# Mutating a nanobody against a Bifidobacterium KTSC domain-containing protein

The starting design was a 119-residue nanobody (VHH), placed against a strand-rich surface of a KTSC domain-containing protein from Bifidobacterium. All structures and binding effects described here were predicted by computer, and none was measured in a laboratory.

Target sequence: MSGRYSLPDGIGVPYHVPISDTESDLHIQVGDRFYGFVRESRLFDGRCEYTPLAPVGGYYEPVGDTQYPTLPEALAALADHLGDEDLKHRLEKES

Starting nanobody: QVQLQESGGGLVQAGGSLRLSCAASGSTFILNSMGWYRQAPGKLRELVAAISSGGNTTYADSVKGRFTISRDNAKNTVYLQMNSLKAEDTAVYYCNALHIRDGRVYLYWGQGTQVTVSS

Residues are numbered sequentially along each chain, not by an antibody scheme.

The nanobody's CDR1 and CDR2 lay along target residues 16–21, where its S33, N56 and T58 hydrogen-bonded to the backbone. In CDR3, V105 paired backbone to backbone with target Y60, R104 formed a salt bridge with target E61, and L107 rested on target F37 and Y60. Framework residues Y37, L44 and L47 met target H27, D32 and Y15, respectively.

Each round added mutations to the baseline, the best design up to that point.

## Round 1: N32G and I51R

By the model, this pair was far less likely to bind. N32 in CDR1 and I51 in CDR2 had only grazed the target near P18, yet the variant had no reliable pose. The old contacts do not explain that. The starting design remained the baseline.

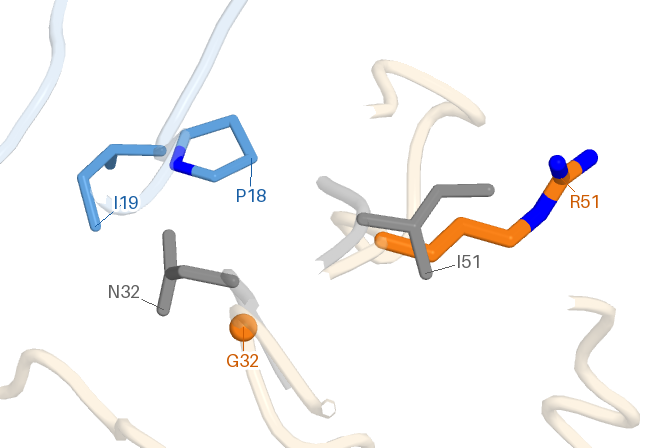
N32G and I51R near target P18 and I19, with old side chains gray, new ones orange and target residues blue. Only one of the repeated predictions is pictured each time, with dashes for its possible hydrogen bonds; the description keeps to bonds found in a majority of the models.

## Round 2: I51W, I100V and V105L

These mutations were inferior by the score and were dropped. In CDR3, V100 still touched target I19, and the larger L105 added packing on target F37 and Y60. However, W51 made no lasting contact, the pose moved, and the nanobody's S33 and T58 lost their backbone hydrogen bonds.

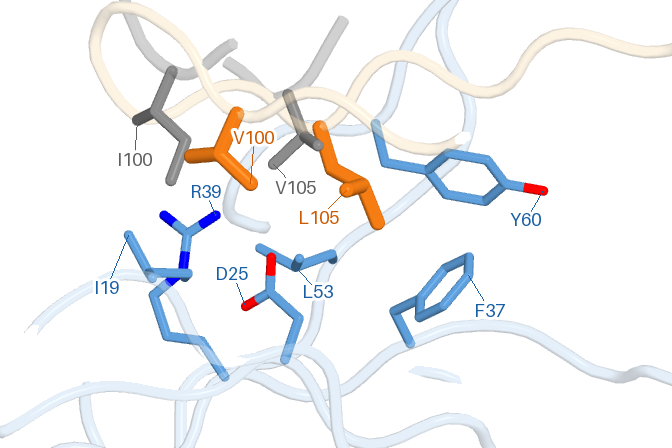
V105L and I100V among target I19, F37 and Y60.

## Round 3: L98Y, R104I and V105Y

The model rated this CDR3 variant much less likely to bind, and it was discarded. No dependable pose emerged. Isoleucine could not reproduce R104's salt bridge with target E61, and two new tyrosines may have crowded the interface.

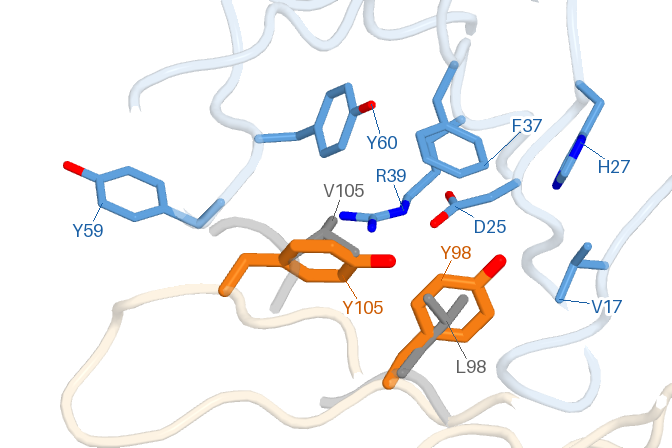
V105Y and L98Y laid onto the earlier pose, near target D25, F37 and Y60.

## Round 4: N32K, S52G and N56R

The score put this variant below the baseline, which stood. K32 packed on target I19, and R56 hydrogen-bonded to target S20, E23 and S24. Against those gains, glycine gave up the CDR2 serine's packing on target P18 and I19, and framework Y37 lost target H27.

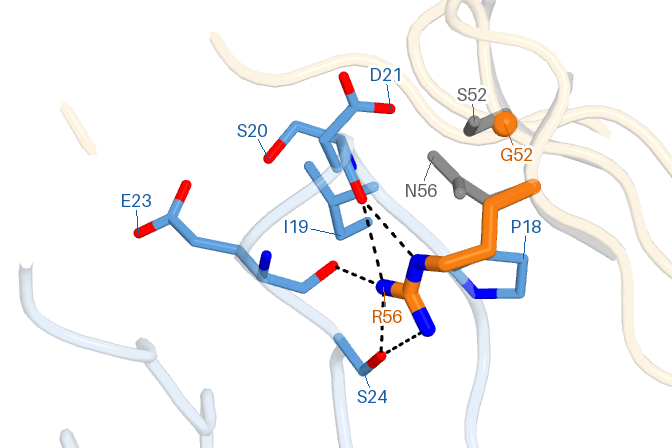
N56R and S52G beside target residues P18 to S24.

## Round 5: G103L and V105T

This CDR3 pair was more likely to bind, by the model, and became the baseline. L103 packed on target P62, which glycine had scarcely reached. T105 kept the backbone pairing with target Y60 and added a hydrogen bond to target R39. Threonine is shaped like valine but carries a hydroxyl, which probably suited that polar neighbor.

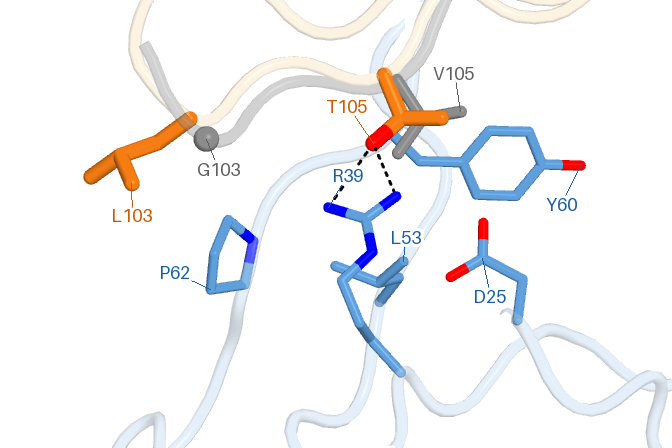
V105T and G103L near target R39, Y60 and P62.

## Round 6: S33P and L103F

By the score, the result was far inferior and was set aside. F103 touched target P62 as leucine had. P33 packed on target V17 but, having no hydrogen-bond donor, could not replace serine's bond to the P18 backbone. The nanobody's N56 and T58 also lost their backbone bonds, suggesting that this edge had loosened.

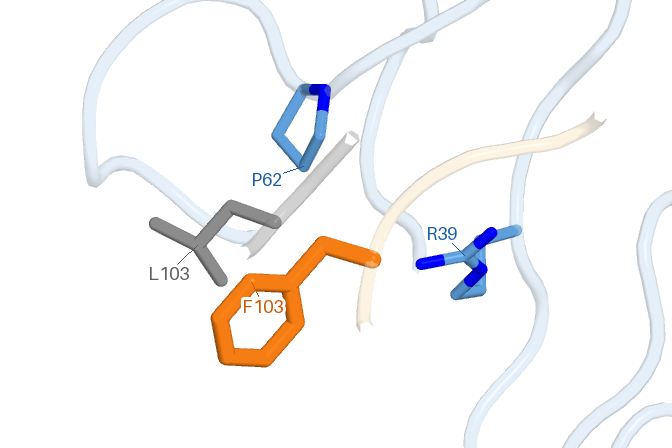
L103F beside target R39 and P62.

## Round 7: N56R, T58N and L103R

This trio proved superior by the score and was carried forward. Where N56 had bonded to the backbone of target D21, the longer arginine packed on P18 and D21 and hydrogen-bonded to S24 and the backbone of S20 and E23. N58 kept threonine's bond to target H16 and added packing on H16 and P18. R103 stayed on target P62 while gaining a bond to the G64 backbone and a salt bridge with D65.

Arginine's reach and multiple donors plausibly suited both acidic patches, though round 4 showed that R56 did not guarantee a gain.

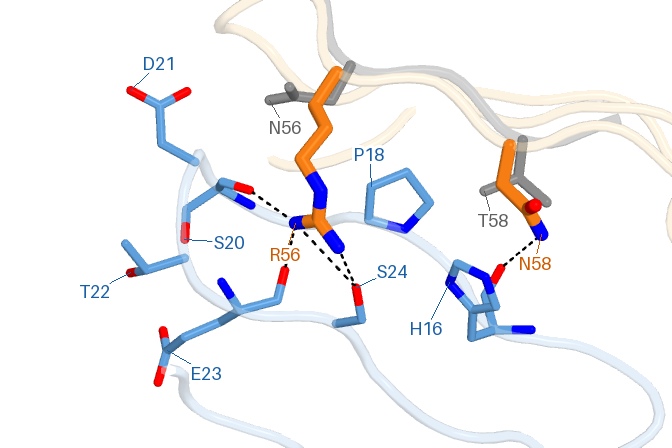
N56R and T58N along target H16, P18 and S20 to S24.

## Round 8: T57A, I100V and Y106F

The model judged this set more likely to bind, making it the baseline. A57 in CDR2 hardly met the target, like the threonine before it. In CDR3, V100 kept target I19 but released R39, and F106 packed on target Y59 without needing a hydroxyl.

Nearby, the nanobody's N32 gained target I19, and its A50 and L98 gained V17, although A50 left P18 and R103 lost its bond to G64. The trimmed side chains may have allowed a closer fit.

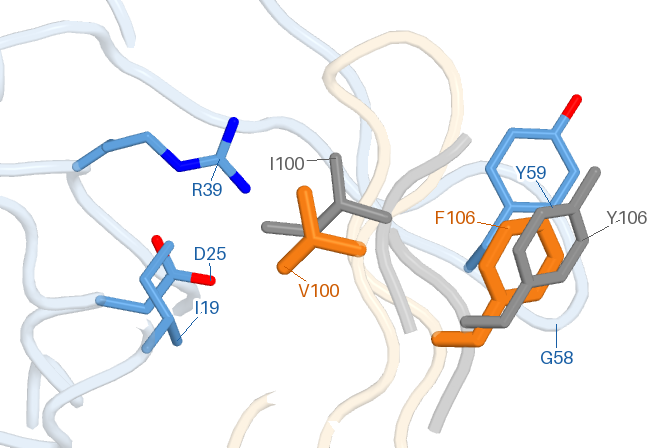
I100V and Y106F near target I19, R39 and Y59.

## Round 9: R56T, R103N and T105V

Predicted binding became far less likely, so the baseline held. T56 retained target P18 and one bond to D21 in place of arginine's network. N103 still touched target P62 but lacked the bond that R103's backbone had been making to R39. V105 lost threonine's contacts in the current baseline: hydrogen bonds to target D25 and R39, and packing on F37.

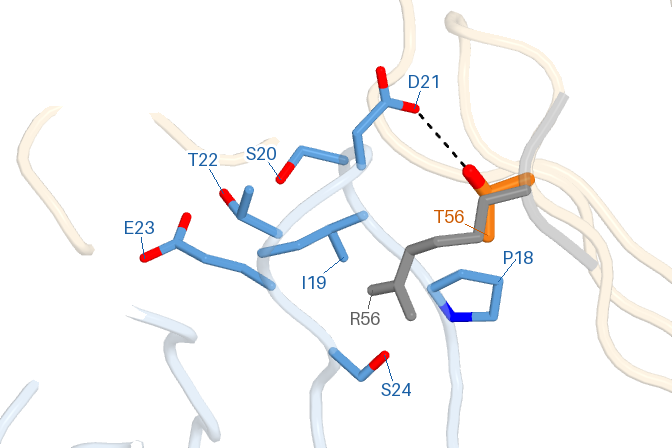
R56T beside target P18 and S20 to S24.

## Round 10: S52T, Y59A and F106Y

This combination was inferior by the score and was not kept. T52 still touched target P18, I19 and S20, and Y106 still met target Y59. The nanobody's own position 59, in CDR2, had no stable contact either way. The direct contacts explain little, but the nanobody's A50 lost target V17 and its L98 lost D25 and F37.

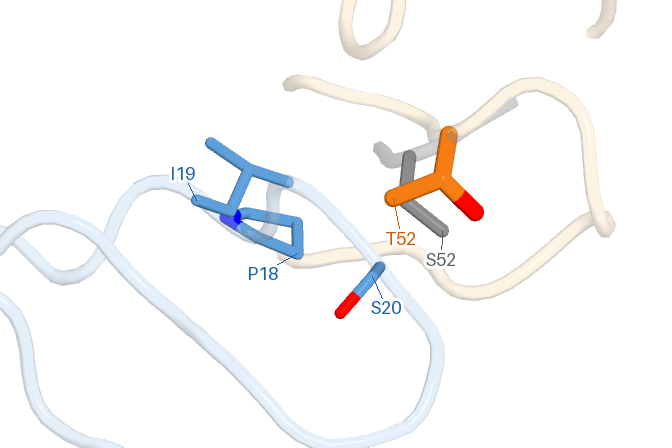
S52T against target P18, I19 and S20.

## Round 11: R56N, Y59L and T105S

By the model, these changes made binding less likely, and they were abandoned. N56 held only a bond to the backbone of target S20, and L59 stayed out of contact. S105 preserved the bonds to target D25 and R39 but lost F37, suggesting that threonine's methyl group supplied that packing.

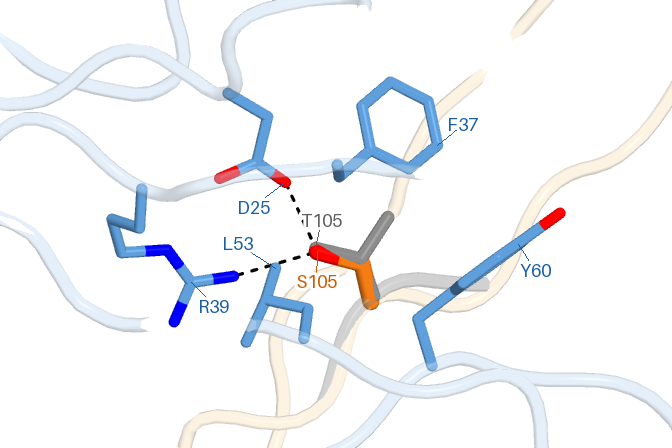
T105S among target D25, F37, R39 and Y60.

## Round 12: S52V, R56V and V100N

The variant fell far below the baseline by the score and was discarded. V56 made none of arginine's contacts, V52 kept only target P18, and N100 placed a polar amide against hydrophobic I19. The pose shifted, and the nanobody's S33 lost its bond to target P18.

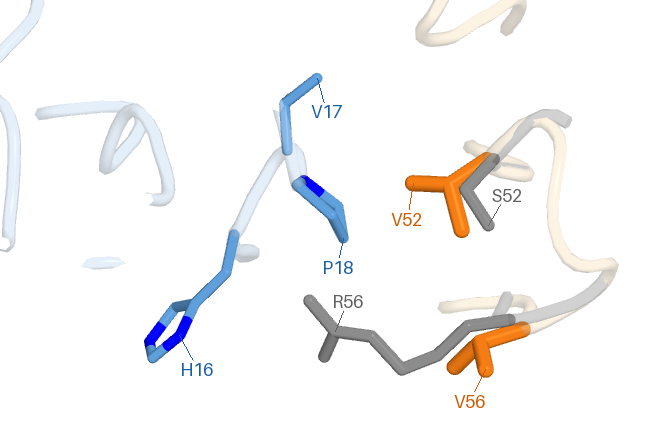
R56V and S52V near target H16, V17 and P18, with the old nanobody laid onto the new pose.

## Round 13: N58V, T105V and F106Y

The model found this variant much less likely to bind, leaving the baseline in place. Y106 still packed on target Y59, but both valines removed polar groups. V58 lost the bond to the backbone of target H16, and V105 lost the bonds to target D25 and R39 along with packing on F37.

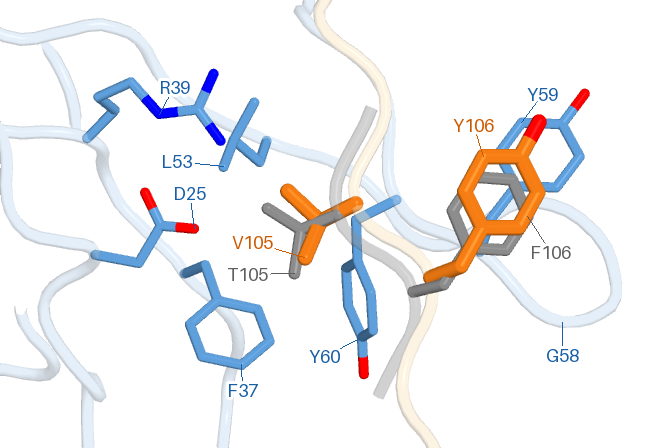
T105V and F106Y near target D25, F37, R39 and Y59.

## Round 14: G54Y, V100E and R103I

The score rated these mutations far inferior, and none was retained. Y54 in CDR2 only brushed target D21, as glycine had. E100 traded packing on target I19 for a salt bridge with R39, but also sat close to E23, a probable source of repulsion. I103 kept target P62 without the bond to R39, and framework Y37 lost target H27.

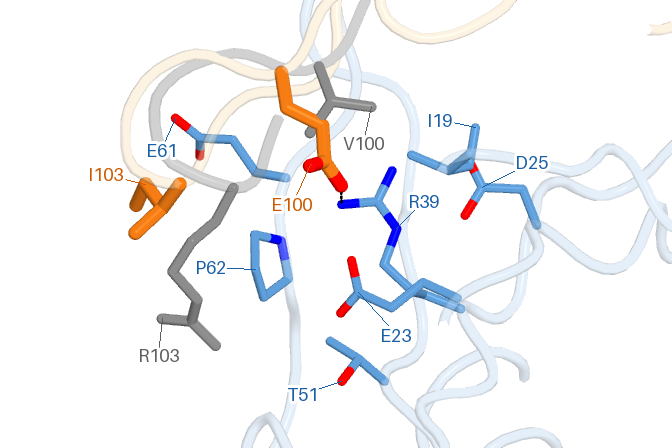
R103I and V100E among target I19, E23, R39 and P62.

## Round 15: S33N, Y59H and F106L

This set was far less likely to bind in the model and was dropped. It could not be placed with confidence. Asparagine may have been too large where S33 met target P18 and I19, and leucine removed the ring that had rested on target Y59. The nanobody's Y59 had no stable contact to lose.

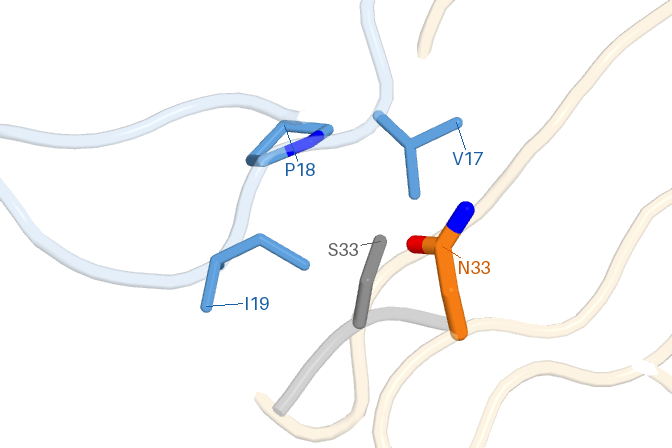
S33N near target V17, P18 and I19.

## Round 16: R56T and V100L

The pair was inferior by the score, so the baseline stayed. L100 kept target I19 and also reached R39. The short T56 again held only target P18 and D21, giving up the bonds to S20, E23 and S24, which may have outweighed the added packing.

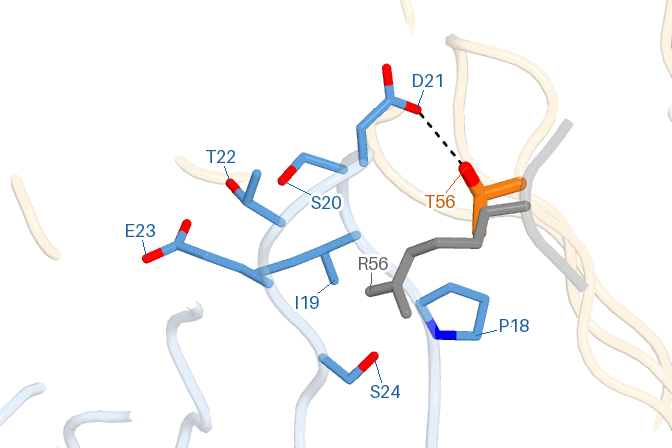
R56T alongside target P18, D21, E23 and S24.

## Round 17: S52L and L107M

Binding was much less likely by the model, and the pair was not adopted. M107 kept target F37 and Y60, adding F34 and a backbone bond with G58. However, L52 lost target I19 and S20, the pose moved, and the nanobody's S33 came away from target P18 and I19. Leucine was perhaps too bulky for serine's place.

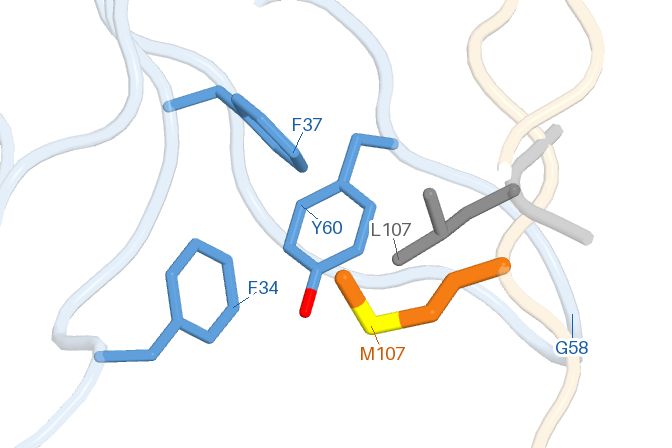
L107M among target F34, F37, G58 and Y60.

## Round 18: N58V, V100I and T105V

By the score, this variant was inferior to the baseline, which was kept. I100 touched target I19 as valine had. The two new valines again lost the side-chain hydrogen bonds to target H16, D25 and R39, a plausible cause of the decline.

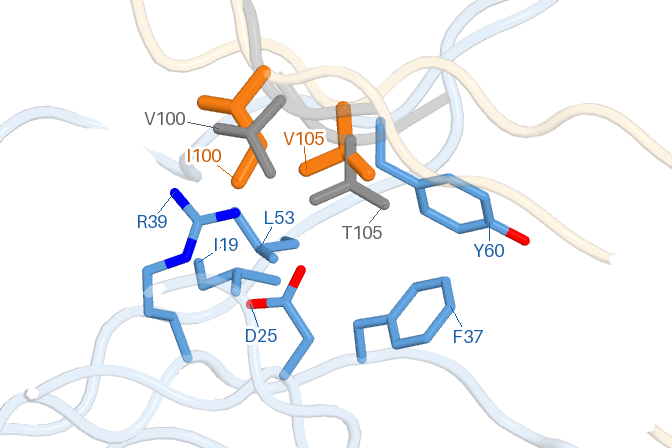
T105V and V100I near target I19, D25, F37 and R39.

## The final design

The round 8 design was the best overall. It carried N56R, T57A, T58N, I100V, G103R, V105T and Y106F, had a confidently predicted interface, and was far more likely to bind than the start, by the model.

Final nanobody: QVQLQESGGGLVQAGGSLRLSCAASGSTFILNSMGWYRQAPGKLRELVAAISSGGRANYADSVKGRFTISRDNAKNTVYLQMNSLKAEDTAVYYCNALHVRDRRTFLYWGQGTQVTVSS

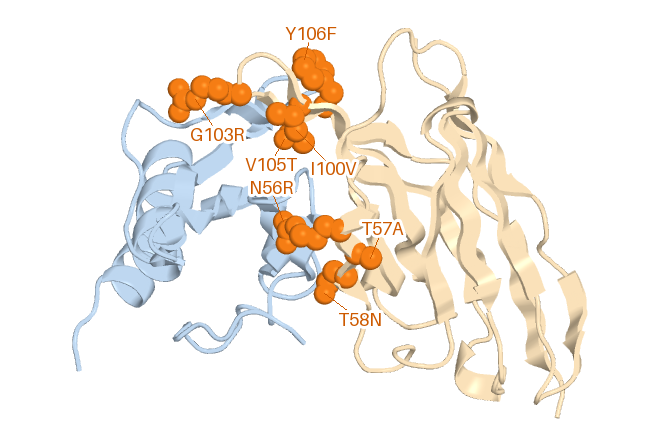
The final complex, with the target pale blue, the nanobody pale orange and the side chains that differ from the start as orange spheres.

## What this target wants from a binder

Because mutations always came in groups, preferences at single positions are inferences.

Along target residues 16–24, the predictions favor small serines at nanobody positions 33 and 52, a far-reaching arginine at 56, and a hydrogen-bonding side chain such as asparagine at 58. A compact hydrophobic residue at 100 suits target I19.

Across the rest of CDR3, they favor threonine at 105, which pairs its backbone with target Y60, offers a hydroxyl to D25 and R39, and packs on F37. They also favor arginines at 103 and 104 near target P62 and E61, phenylalanine at 106 against target Y59, and leucines at 98 and 107 against target F37. Framework Y37, L44 and L47 complete the interface.

The predictions argue against replacing either serine, shortening R56, putting an acid at 100, or removing the polar groups at 58 and 105. Extra local packing did not rescue variants that moved the pose and broke the hydrogen bonds to the target's backbone.